User: What surface of the target, a DUF2695 domain-containing protein from Bacteroidota, does this antibody Fv cover?

Target: MPPKEEKQQRRQLHKERAQKDKMEFLRNLPLAQQTITDLFDNLDSELEFNGCEHDYTLTDRFLALQEIKLTDQMIEWFQDNGGYCDCEILWNIEEKFE

Starting design: VH: QVQLVQSGAEVKKPGSSVKVSCKASGGTLSSSPVSWVRQAPGQGLEWMGWIRARTGRTNYAQKFQGRVIITADESSNTAYMELNSLKSEDTAVYYCAKDPGSSLSTPGSDLSQVLVIWGQGTMVTVSS VL: DIVLTQTPLSLPVSLGDQASISCRSSQSLVHSGGNIYLHWYLQKPGQSPKLLIYKVSNRLSGVPDRFSGSGSGTDFTLKISRVEAEDLGVYFCSQLHGRPRWTFGAGTKLELK

In silico complex, binder last:
Amino acid sequence: MPPKEEKQQRRQLHKERAQKDKMEFLRNLPLAQQTITDLFDNLDSELEFNGCEHDYTLTDRFLALQEIKLTDQMIEWFQDNGGYCDCEILWNIEEKFE
Amino acid sequence: QVQLVQSGAEVKKPGSSVKVSCKASGGTLSSSPVSWVRQAPGQGLEWMGWIRARTGRTNYAQKFQGRVIITADESSNTAYMELNSLKSEDTAVYYCAKDPGSSLSTPGSDLSQVLVIWGQGTMVTVSS
Amino acid sequence: DIVLTQTPLSLPVSLGDQASISCRSSQSLVHSGGNIYLHWYLQKPGQSPKLLIYKVSNRLSGVPDRFSGSGSGTDFTLKISRVEAEDLGVYFCSQLHGRPRWTFGAGTKLELK
Repeated sequence: MPPKEEKQQRRQLHKERAQKDKMEFLRNLPLAQQTITDLFDNLDSELEFNGCEHDYTLTDRFLALQEIKLTDQMIEWFQDNGGYCDCEILWNIEEKFE
Repeated sequence: QVQLVQSGAEVKKPGSSVKVSCKASGGTLSSSPVSWVRQAPGQGLEWMGWIRARTGRTNYAQKFQGRVIITADESSNTAYMELNSLKSEDTAVYYCAKDPGSSLSTPGSDLSQVLVIWGQGTMVTVSS
Repeated sequence: DIVLTQTPLSLPVSLGDQASISCRSSQSLVHSGGNIYLHWYLQKPGQSPKLLIYKVSNRLSGVPDRFSGSGSGTDFTLKISRVEAEDLGVYFCSQLHGRPRWTFGAGTKLELK
């Protein structure tokens, strides 16, 4: 039995699953992808000097400037992805877009 | 499987600058932020700052603000840390470190913001 | 900034002893979602730090089960149930909370008597 060929097949299957998962993740965003990535840049700047209030104050402010209301559906999406506050949105969610 | 390989040891004079490189292999530099951490001989670990290669955004520890410049070159998969106005107390081993990045099919976010992958370290000696 | 205070700074042991290392934070490390970003590293002489325990109590894959982490709020503990020769070195706690800045404890040197 050629174990090198079986390892390569497993790696290919993992790669295909990861690509499918990424496509599904991006298909189900609650905001335009550019708006979300702009949010990360804004949070990085705003959190640098003041830290986190352990709520969504900075996210809500950013979205309001974009004329977007922070909805319960958006909050649920943040929390499903590990973002329970402004700092966790940046820390835990941004890497999913990398 | 990501590996970080750093540039070689350097001996510097006070007042000069040093630029240490950190090349990623087995993955992309942009998969997660790259941190720089230093350790003076016999001392503890001191975080200096980080960079998000995808955006170029940096964050520096207050102690190093104004003296450290962290950059990244995605085409060469390499991050850099430059420390200016060197003093003898800057003698240390300098490390780059990063988390393994997120995977949507596994709970890769468990290790988000956990410095798991470390370079081998670069000794920088500043002679008085 | 958040300060991590480790005790003891030096811990002499015999092989087979139980060891316990404390890390105390100047502020609570609990995030609103319940996460605590407190981690433990071992650094052996001449080597880079190696992660052992992440987020208080989770062993990294490959870390022996004789290592355990516990705690909440401001007080955290790393325990080694039976010290082996490969466990000798310096242990650091680290944290990330609020601001995007890591801090480290000063370290605890685990060494033979």

Model: It covers a largely helical, acidic face. Target W91 lies among loops from both chains, with acidic target residues D44, E88, E94, E95 and E98 around the site, and heavy-chain CDR3 reaches a patch at target F25. Numbering is sequential along each chain. All structures and binding changes here are computed, not measured.

User: Heavy-chain S32 grazes target E95, while light-chain Y37 hydrogen-bonds to target E88 and N92 and rests against W91. Is heavy-chain S32T + light-chain Y37I likely to hurt the interaction?

Model: Yes, it likely hurts. No reliable structure emerges, but isoleucine lacks tyrosine's hydroxyl and ring, which may explain the loss.

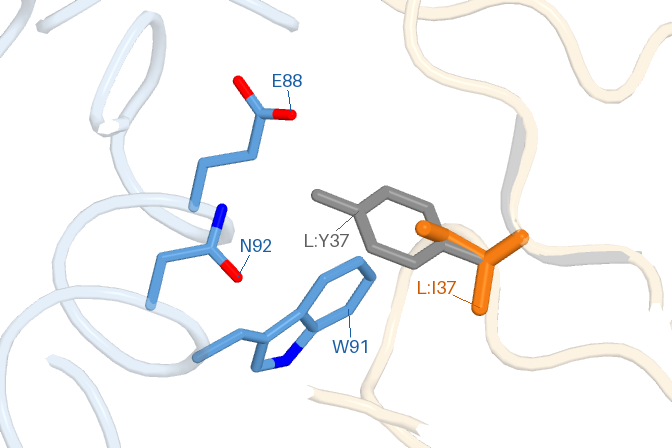
Light-chain Y37I overlaid on the earlier pose near target E88, W91 and N92, with the old side chain gray, the new one orange and target residues blue. Here and below, any dashes link polar atoms that lie close in one sampled model; a bond that most other predictions lack is treated as absent in the text.

User: Heavy-chain L104 lies against target D21, K22, F25 and K96; light-chain G98 skims target C52, C87 and W91. Would you keep heavy-chain L104K + light-chain G98S or drop it?

Model: Drop it; predicted binding suffers. The new contacts are uncertain, though a charge may sit poorly against target F25.

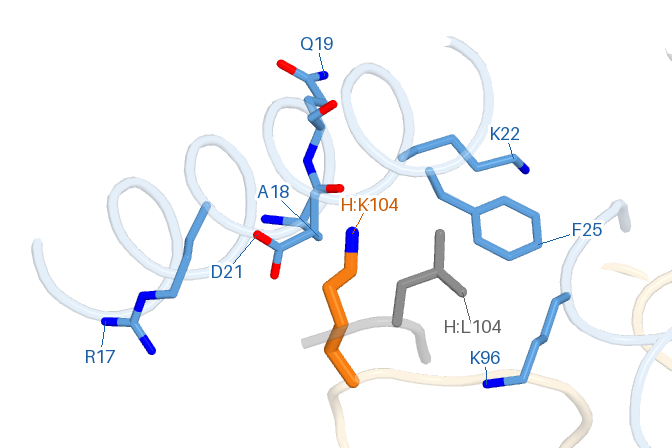
Heavy-chain L104K overlaid on the earlier pose near target D21, K22, F25 and K96.

User: Light-chain H31 rests on target W91; heavy-chain S105 and light-chain G33 brush target D21 and Y84, respectively. Tighter or looser predicted binding after heavy-chain S105N + light-chain H31R + light-chain G33F?

Model: Much looser, in the prediction. Losing histidine's ring beside target W91 could matter, but there is no dependable pose to check.

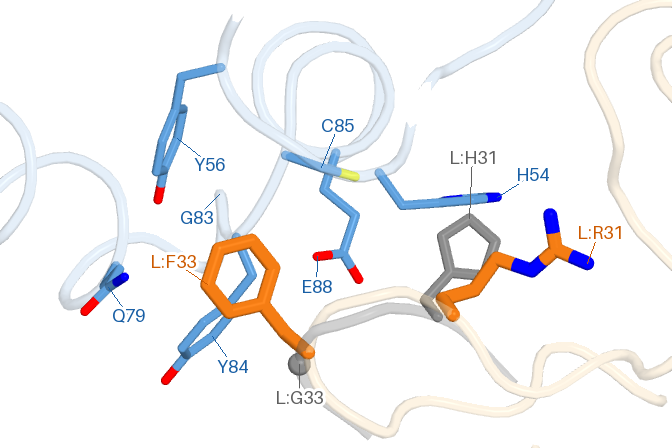
Light-chain H31R + G33F overlaid on the earlier pose near target H54, Y84 and E88.

User: Heavy-chain S102 hydrogen-bonds to target E95 and touches K96; heavy-chain S30 and G101 graze target E98 and E95, respectively. True or false: heavy-chain S30D + G101A + S102G is predicted to bind less tightly than the working design.

Model: True, it is predicted to bind less tightly. Its placement is unresolved; removing a hydroxyl and adding an acid near target E98 are both plausible costs.

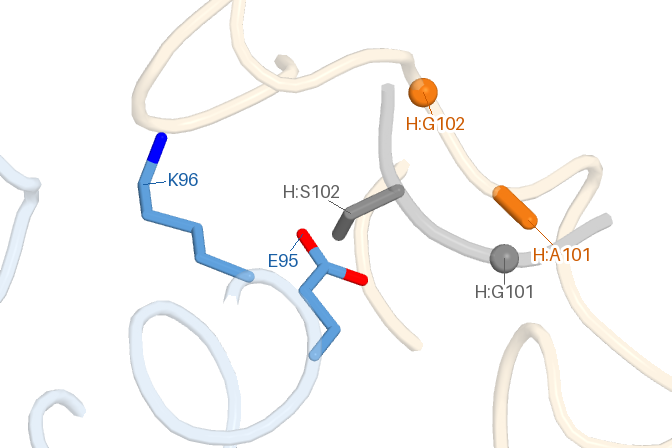
Heavy-chain G101A + S102G with target E95 and K96.

User: Heavy-chain S30 and S105 only just reach target E98 and D21, respectively. Is heavy-chain S30R + S105G predicted to be the better binder?

Model: No, predicted worse. The arginine forms no salt bridge, and the glycine merely brushes target K96. Heavy-chain S102 loses its bond to target E95, and heavy-chain L104 leaves target D21, perhaps because glycine loosens the loop.

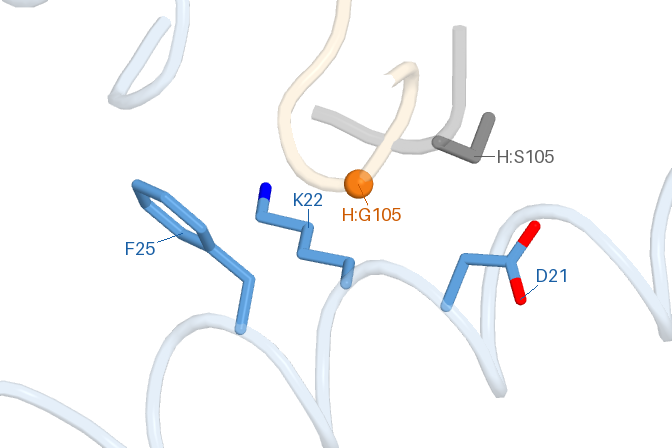
Heavy-chain S105G near target D21, K22 and F25, with the old binder overlaid on the new pose.

User: Heavy-chain R57 forms a salt bridge with target D44, and heavy-chain L104 covers the target's F25 patch. What would you expect heavy-chain R57Y + L104M to do to binding?

Model: Probably weaken it greatly. The geometry is uncertain, but tyrosine cannot replace the salt bridge. Methionine's share is unknown.

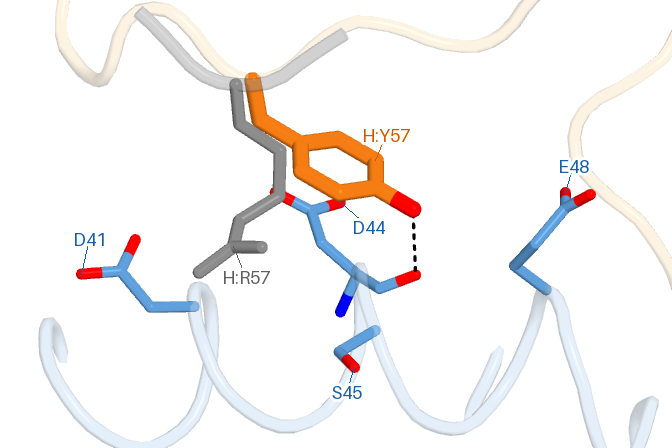
Heavy-chain R57Y with target D41, D44, S45 and E48.

User: Heavy-chain D99 sits near the like charge of target E95. Is heavy-chain D99N + L104F, which also changes the leucine on target F25, likely to hurt the interaction?

Model: No, it is predicted to help, and this becomes the working design. Heavy-chain N99 hydrogen-bonds to target E95, although heavy-chain S102 and S112 stop doing so. The phenylalanine keeps leucine's partners. Less repulsion and a larger nonpolar surface could both contribute.

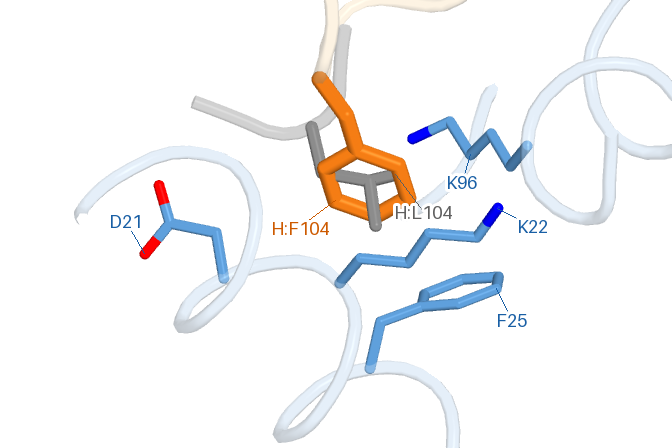
Heavy-chain L104F with target D21, K22, F25 and K96.

User: Light-chain S32 now hydrogen-bonds to the backbone of target H54 and Y84. Heavy-chain G101 grazes target E95, and heavy-chain F104 covers target F25. Keep or drop heavy-chain G101A + heavy-chain F104E + light-chain S32Y?

Model: Drop it; predicted binding suffers badly. Without a trustworthy pose, I can only suggest that glutamate is repelled by target D21 or that tyrosine crowds the serine's site.

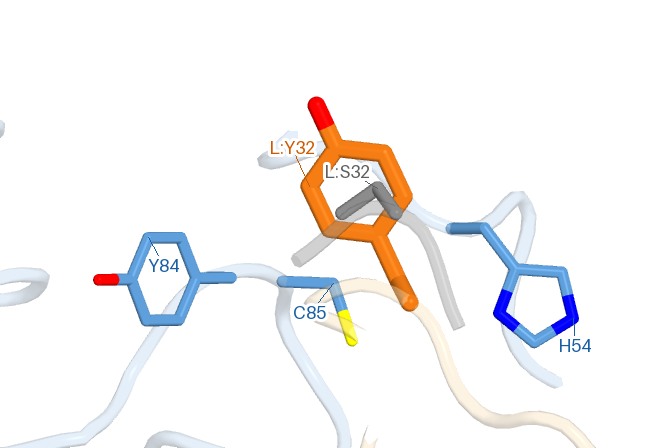
Light-chain S32Y with target H54, Y84 and C85.

User: Heavy-chain S112 hydrogen-bonds to target N92, light-chain G98 skims the target around C52 and W91, and light-chain R99 bonds to the backbone of target E48 and F49. Tighter or looser predicted binding after heavy-chain S112Q + light-chain G98Q + light-chain R99S?

Model: Far looser, as modelled. Light-chain Q98 bonds to target C52's backbone and light-chain S99 meets target W91, but heavy-chain Q112 hardly engages. Light-chain R101 also loses its salt bridge to target E48. The new contacts apparently cannot offset the lost ones.

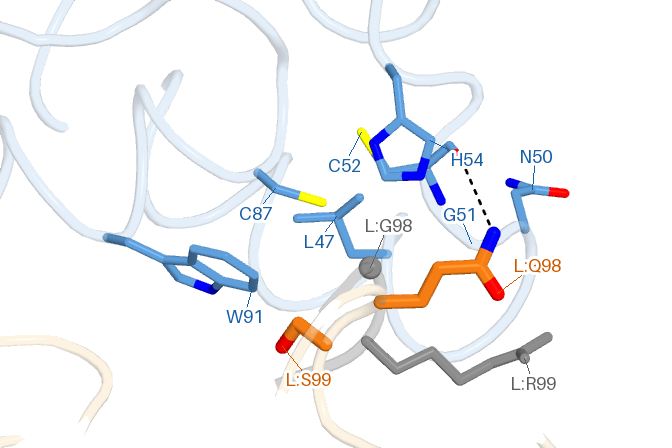
Light-chain G98Q + R99S with target L47, G51, C52 and W91.

User: Light-chain H31 and Y37 both lie against target E88 and W91. True or false: light-chain H31N + Y37A is predicted to bind less tightly than the working design.

Model: True, and by a large predicted margin. No pose is reliable, but removing both rings probably leaves target W91 poorly covered.

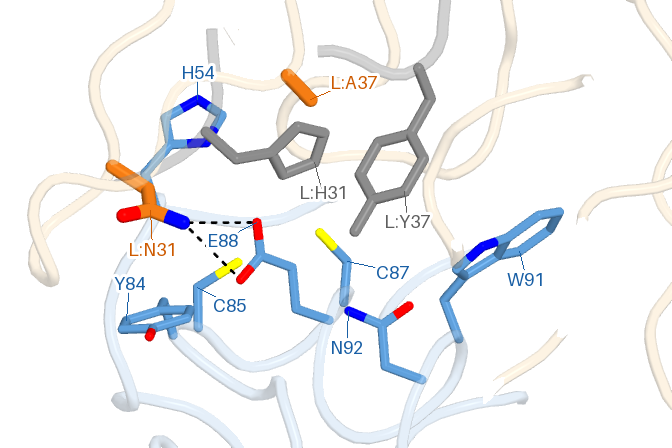
Light-chain H31N + Y37A with target H54, E88, W91 and N92.

User: Heavy-chain S32 grazes target E95, heavy-chain P100 has no stable target contact, and light-chain S32 bonds to the backbone of target H54 and Y84. Is heavy-chain S32G + heavy-chain P100I + light-chain S32G predicted to be the better binder?

Model: Yes, predicted better, so all three carry forward. Heavy-chain G32 bonds through its backbone to target E98, which also gains a salt bridge from heavy-chain R52 while losing one from heavy-chain R54. Light-chain G32 retains only glancing contacts. The loops may settle more favorably, though no single edit can take credit.

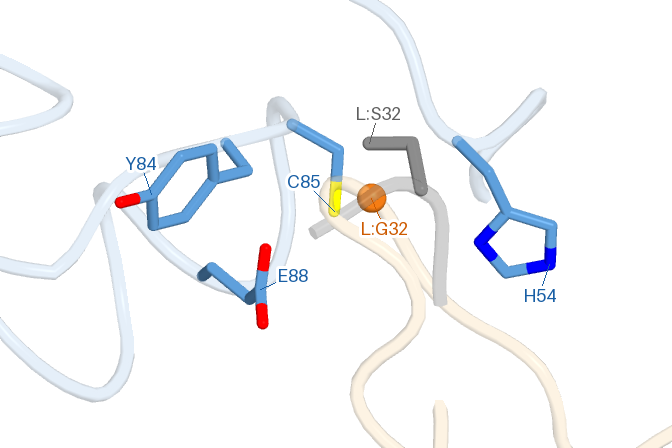
Light-chain S32G with target H54, Y84, C85 and E88.

User: Heavy-chain R57 now pairs with target D41, D44 and E94, while light-chain G32 skims target H54 and Y84. What would you expect heavy-chain R57F + light-chain G32R to do to binding?

Model: Probably weaken it sharply. The phenylalanine lies against target D41, D44 and S45, and the new arginine bonds to target H54's backbone. Heavy-chain R52 and R54 take over the abandoned acids, but target E98 loses bonds. Removing positive charge here again looks costly.

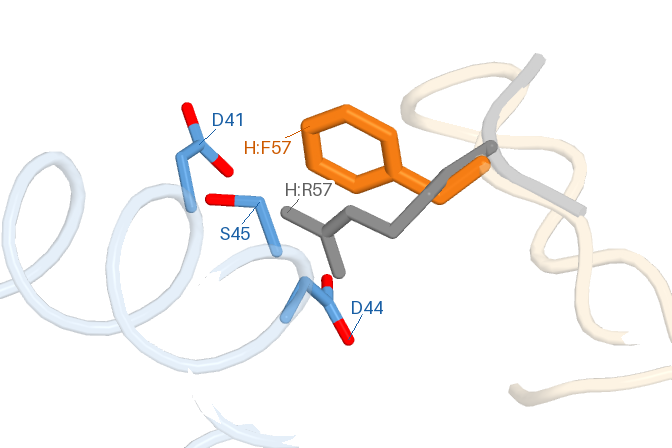
Heavy-chain R57F near target D41, D44 and S45, with the old binder overlaid on the new pose.

User: Heavy-chain F104 covers the target's F25 patch, now including A18, and light-chain L96 rests on target W91. Is heavy-chain F104D + light-chain L96A likely to hurt the interaction?

Model: Yes, the predicted harm is large. Neither new residue holds a target contact, and light-chain H31 and Y37 come off target W91. Lost nonpolar packing is the likely cause.

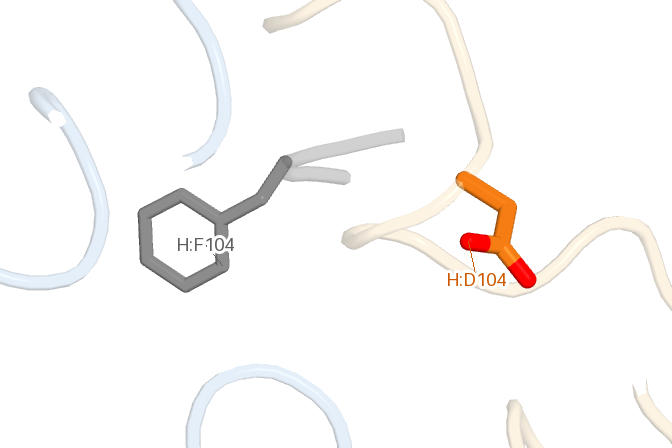
Heavy-chain F104D, with the old binder overlaid on the new pose and no target residue close enough to draw.

User: Heavy-chain G32 bonds to target E98, which heavy-chain S30 grazes, and light-chain G33 brushes target Y84. Keep or drop heavy-chain S30I + heavy-chain G32S + light-chain G33L?

Model: Drop it; computed binding falls steeply. The leucine settles against target Y84 and the isoleucine stays peripheral, but the backbone bond to target E98 disappears. Glycine may permit that bond, though the contacts hardly explain so large a fall.

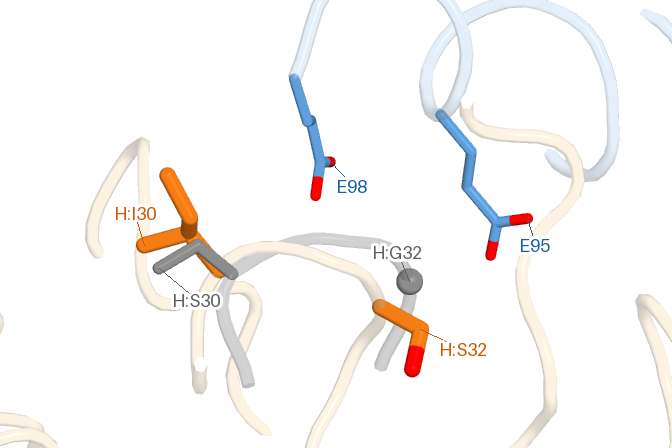
Heavy-chain S30I + G32S with target E95 and E98.

User: Light-chain R101 forms a salt bridge with target E48, heavy-chain S30 skims target E98, and heavy-chain F104 covers target F25. Tighter or looser predicted binding after heavy-chain S30Q + heavy-chain F104K + light-chain R101P?

Model: Predicted much looser. The lysine keeps only target D21 and F25, the proline loses the salt bridge, and the glutamine adds no firm contact. Several contacts with target W91 also vanish, suggesting a wider disturbance.

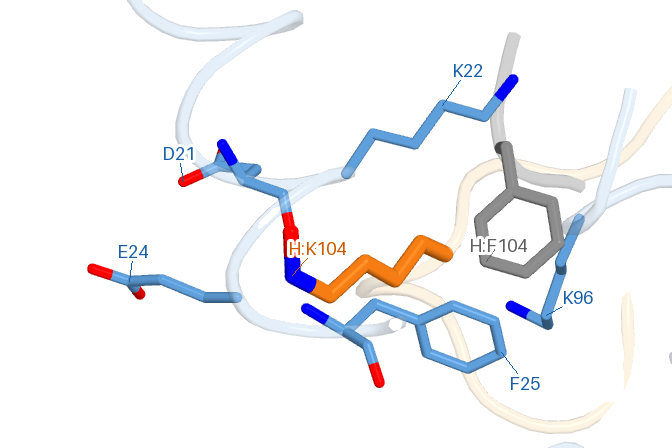
Heavy-chain F104K near target D21, K22, F25 and K96, with the old binder overlaid on the new pose.

User: Light-chain N35 hydrogen-bonds to target E88, and heavy-chain V116 makes no lasting target contact. True or false: heavy-chain V116A + light-chain N35R is predicted to bind less tightly than the working design.

Model: False; it is predicted to bind more tightly, and both edits stay. The arginine forms a salt bridge with target E88 and lies against Y84, plausibly outweighing the lost bond from heavy-chain N99 to target E95. The alanine has no stable target contact but could act indirectly.

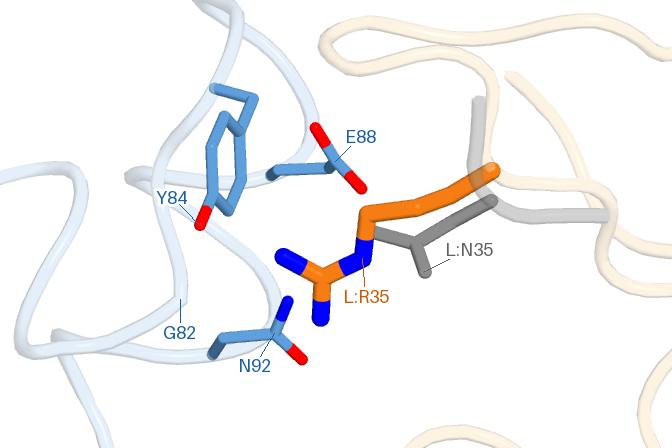
Light-chain N35R with target G82, Y84, E88 and N92.

User: Which design comes out best overall?

Model: The one carrying heavy-chain S32G + D99N + P100I + L104F + V116A and light-chain S32G + N35R. It is predicted to bind far better than the start, with a confidently modelled interface.

Final design: VH: QVQLVQSGAEVKKPGSSVKVSCKASGGTLSSGPVSWVRQAPGQGLEWMGWIRARTGRTNYAQKFQGRVIITADESSNTAYMELNSLKSEDTAVYYCAKNIGSSFSTPGSDLSQVLAIWGQGTMVTVSS VL: DIVLTQTPLSLPVSLGDQASISCRSSQSLVHGGGRIYLHWYLQKPGQSPKLLIYKVSNRLSGVPDRFSGSGSGTDFTLKISRVEAEDLGVYFCSQLHGRPRWTFGAGTKLELK

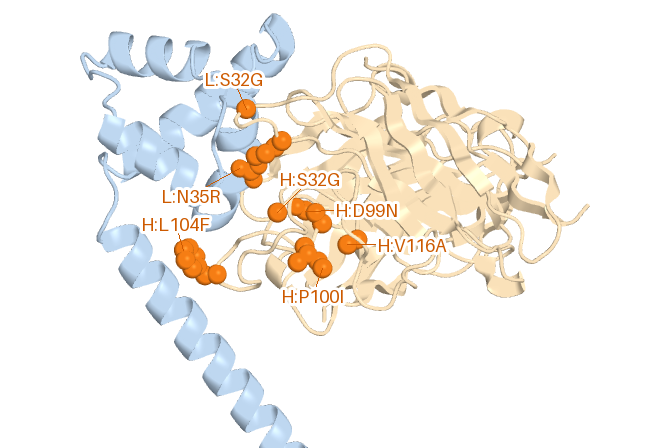
The final complex, with the target pale blue, the binder pale orange and side chains that differ from the start as orange spheres.

User: What does this target want from a binder?

Model: The predictions favor arginines that reach its acids: heavy-chain R52 and R57 across target D41, D44, E94 and E98, light-chain R35 at target E88, and light-chain R99 and R101 at target E48. They favor surrounding target W91 with the rings of light-chain H31 and Y37, nonpolar light-chain L96 and hydrogen-bonding heavy-chain Q113. On the heavy chain, they also favor aromatic F104 on the target's F25 patch, neutral N99 near target E95, and glycine at 32.

Because the edits come in groups, individual effects remain inferences. Still, the predictions argue against charge at heavy-chain 104, aromatics replacing heavy-chain R57, and stripping the packing around target W91. Positive charge appears useful where it finds an acidic partner, which arginine at heavy-chain 30 does not.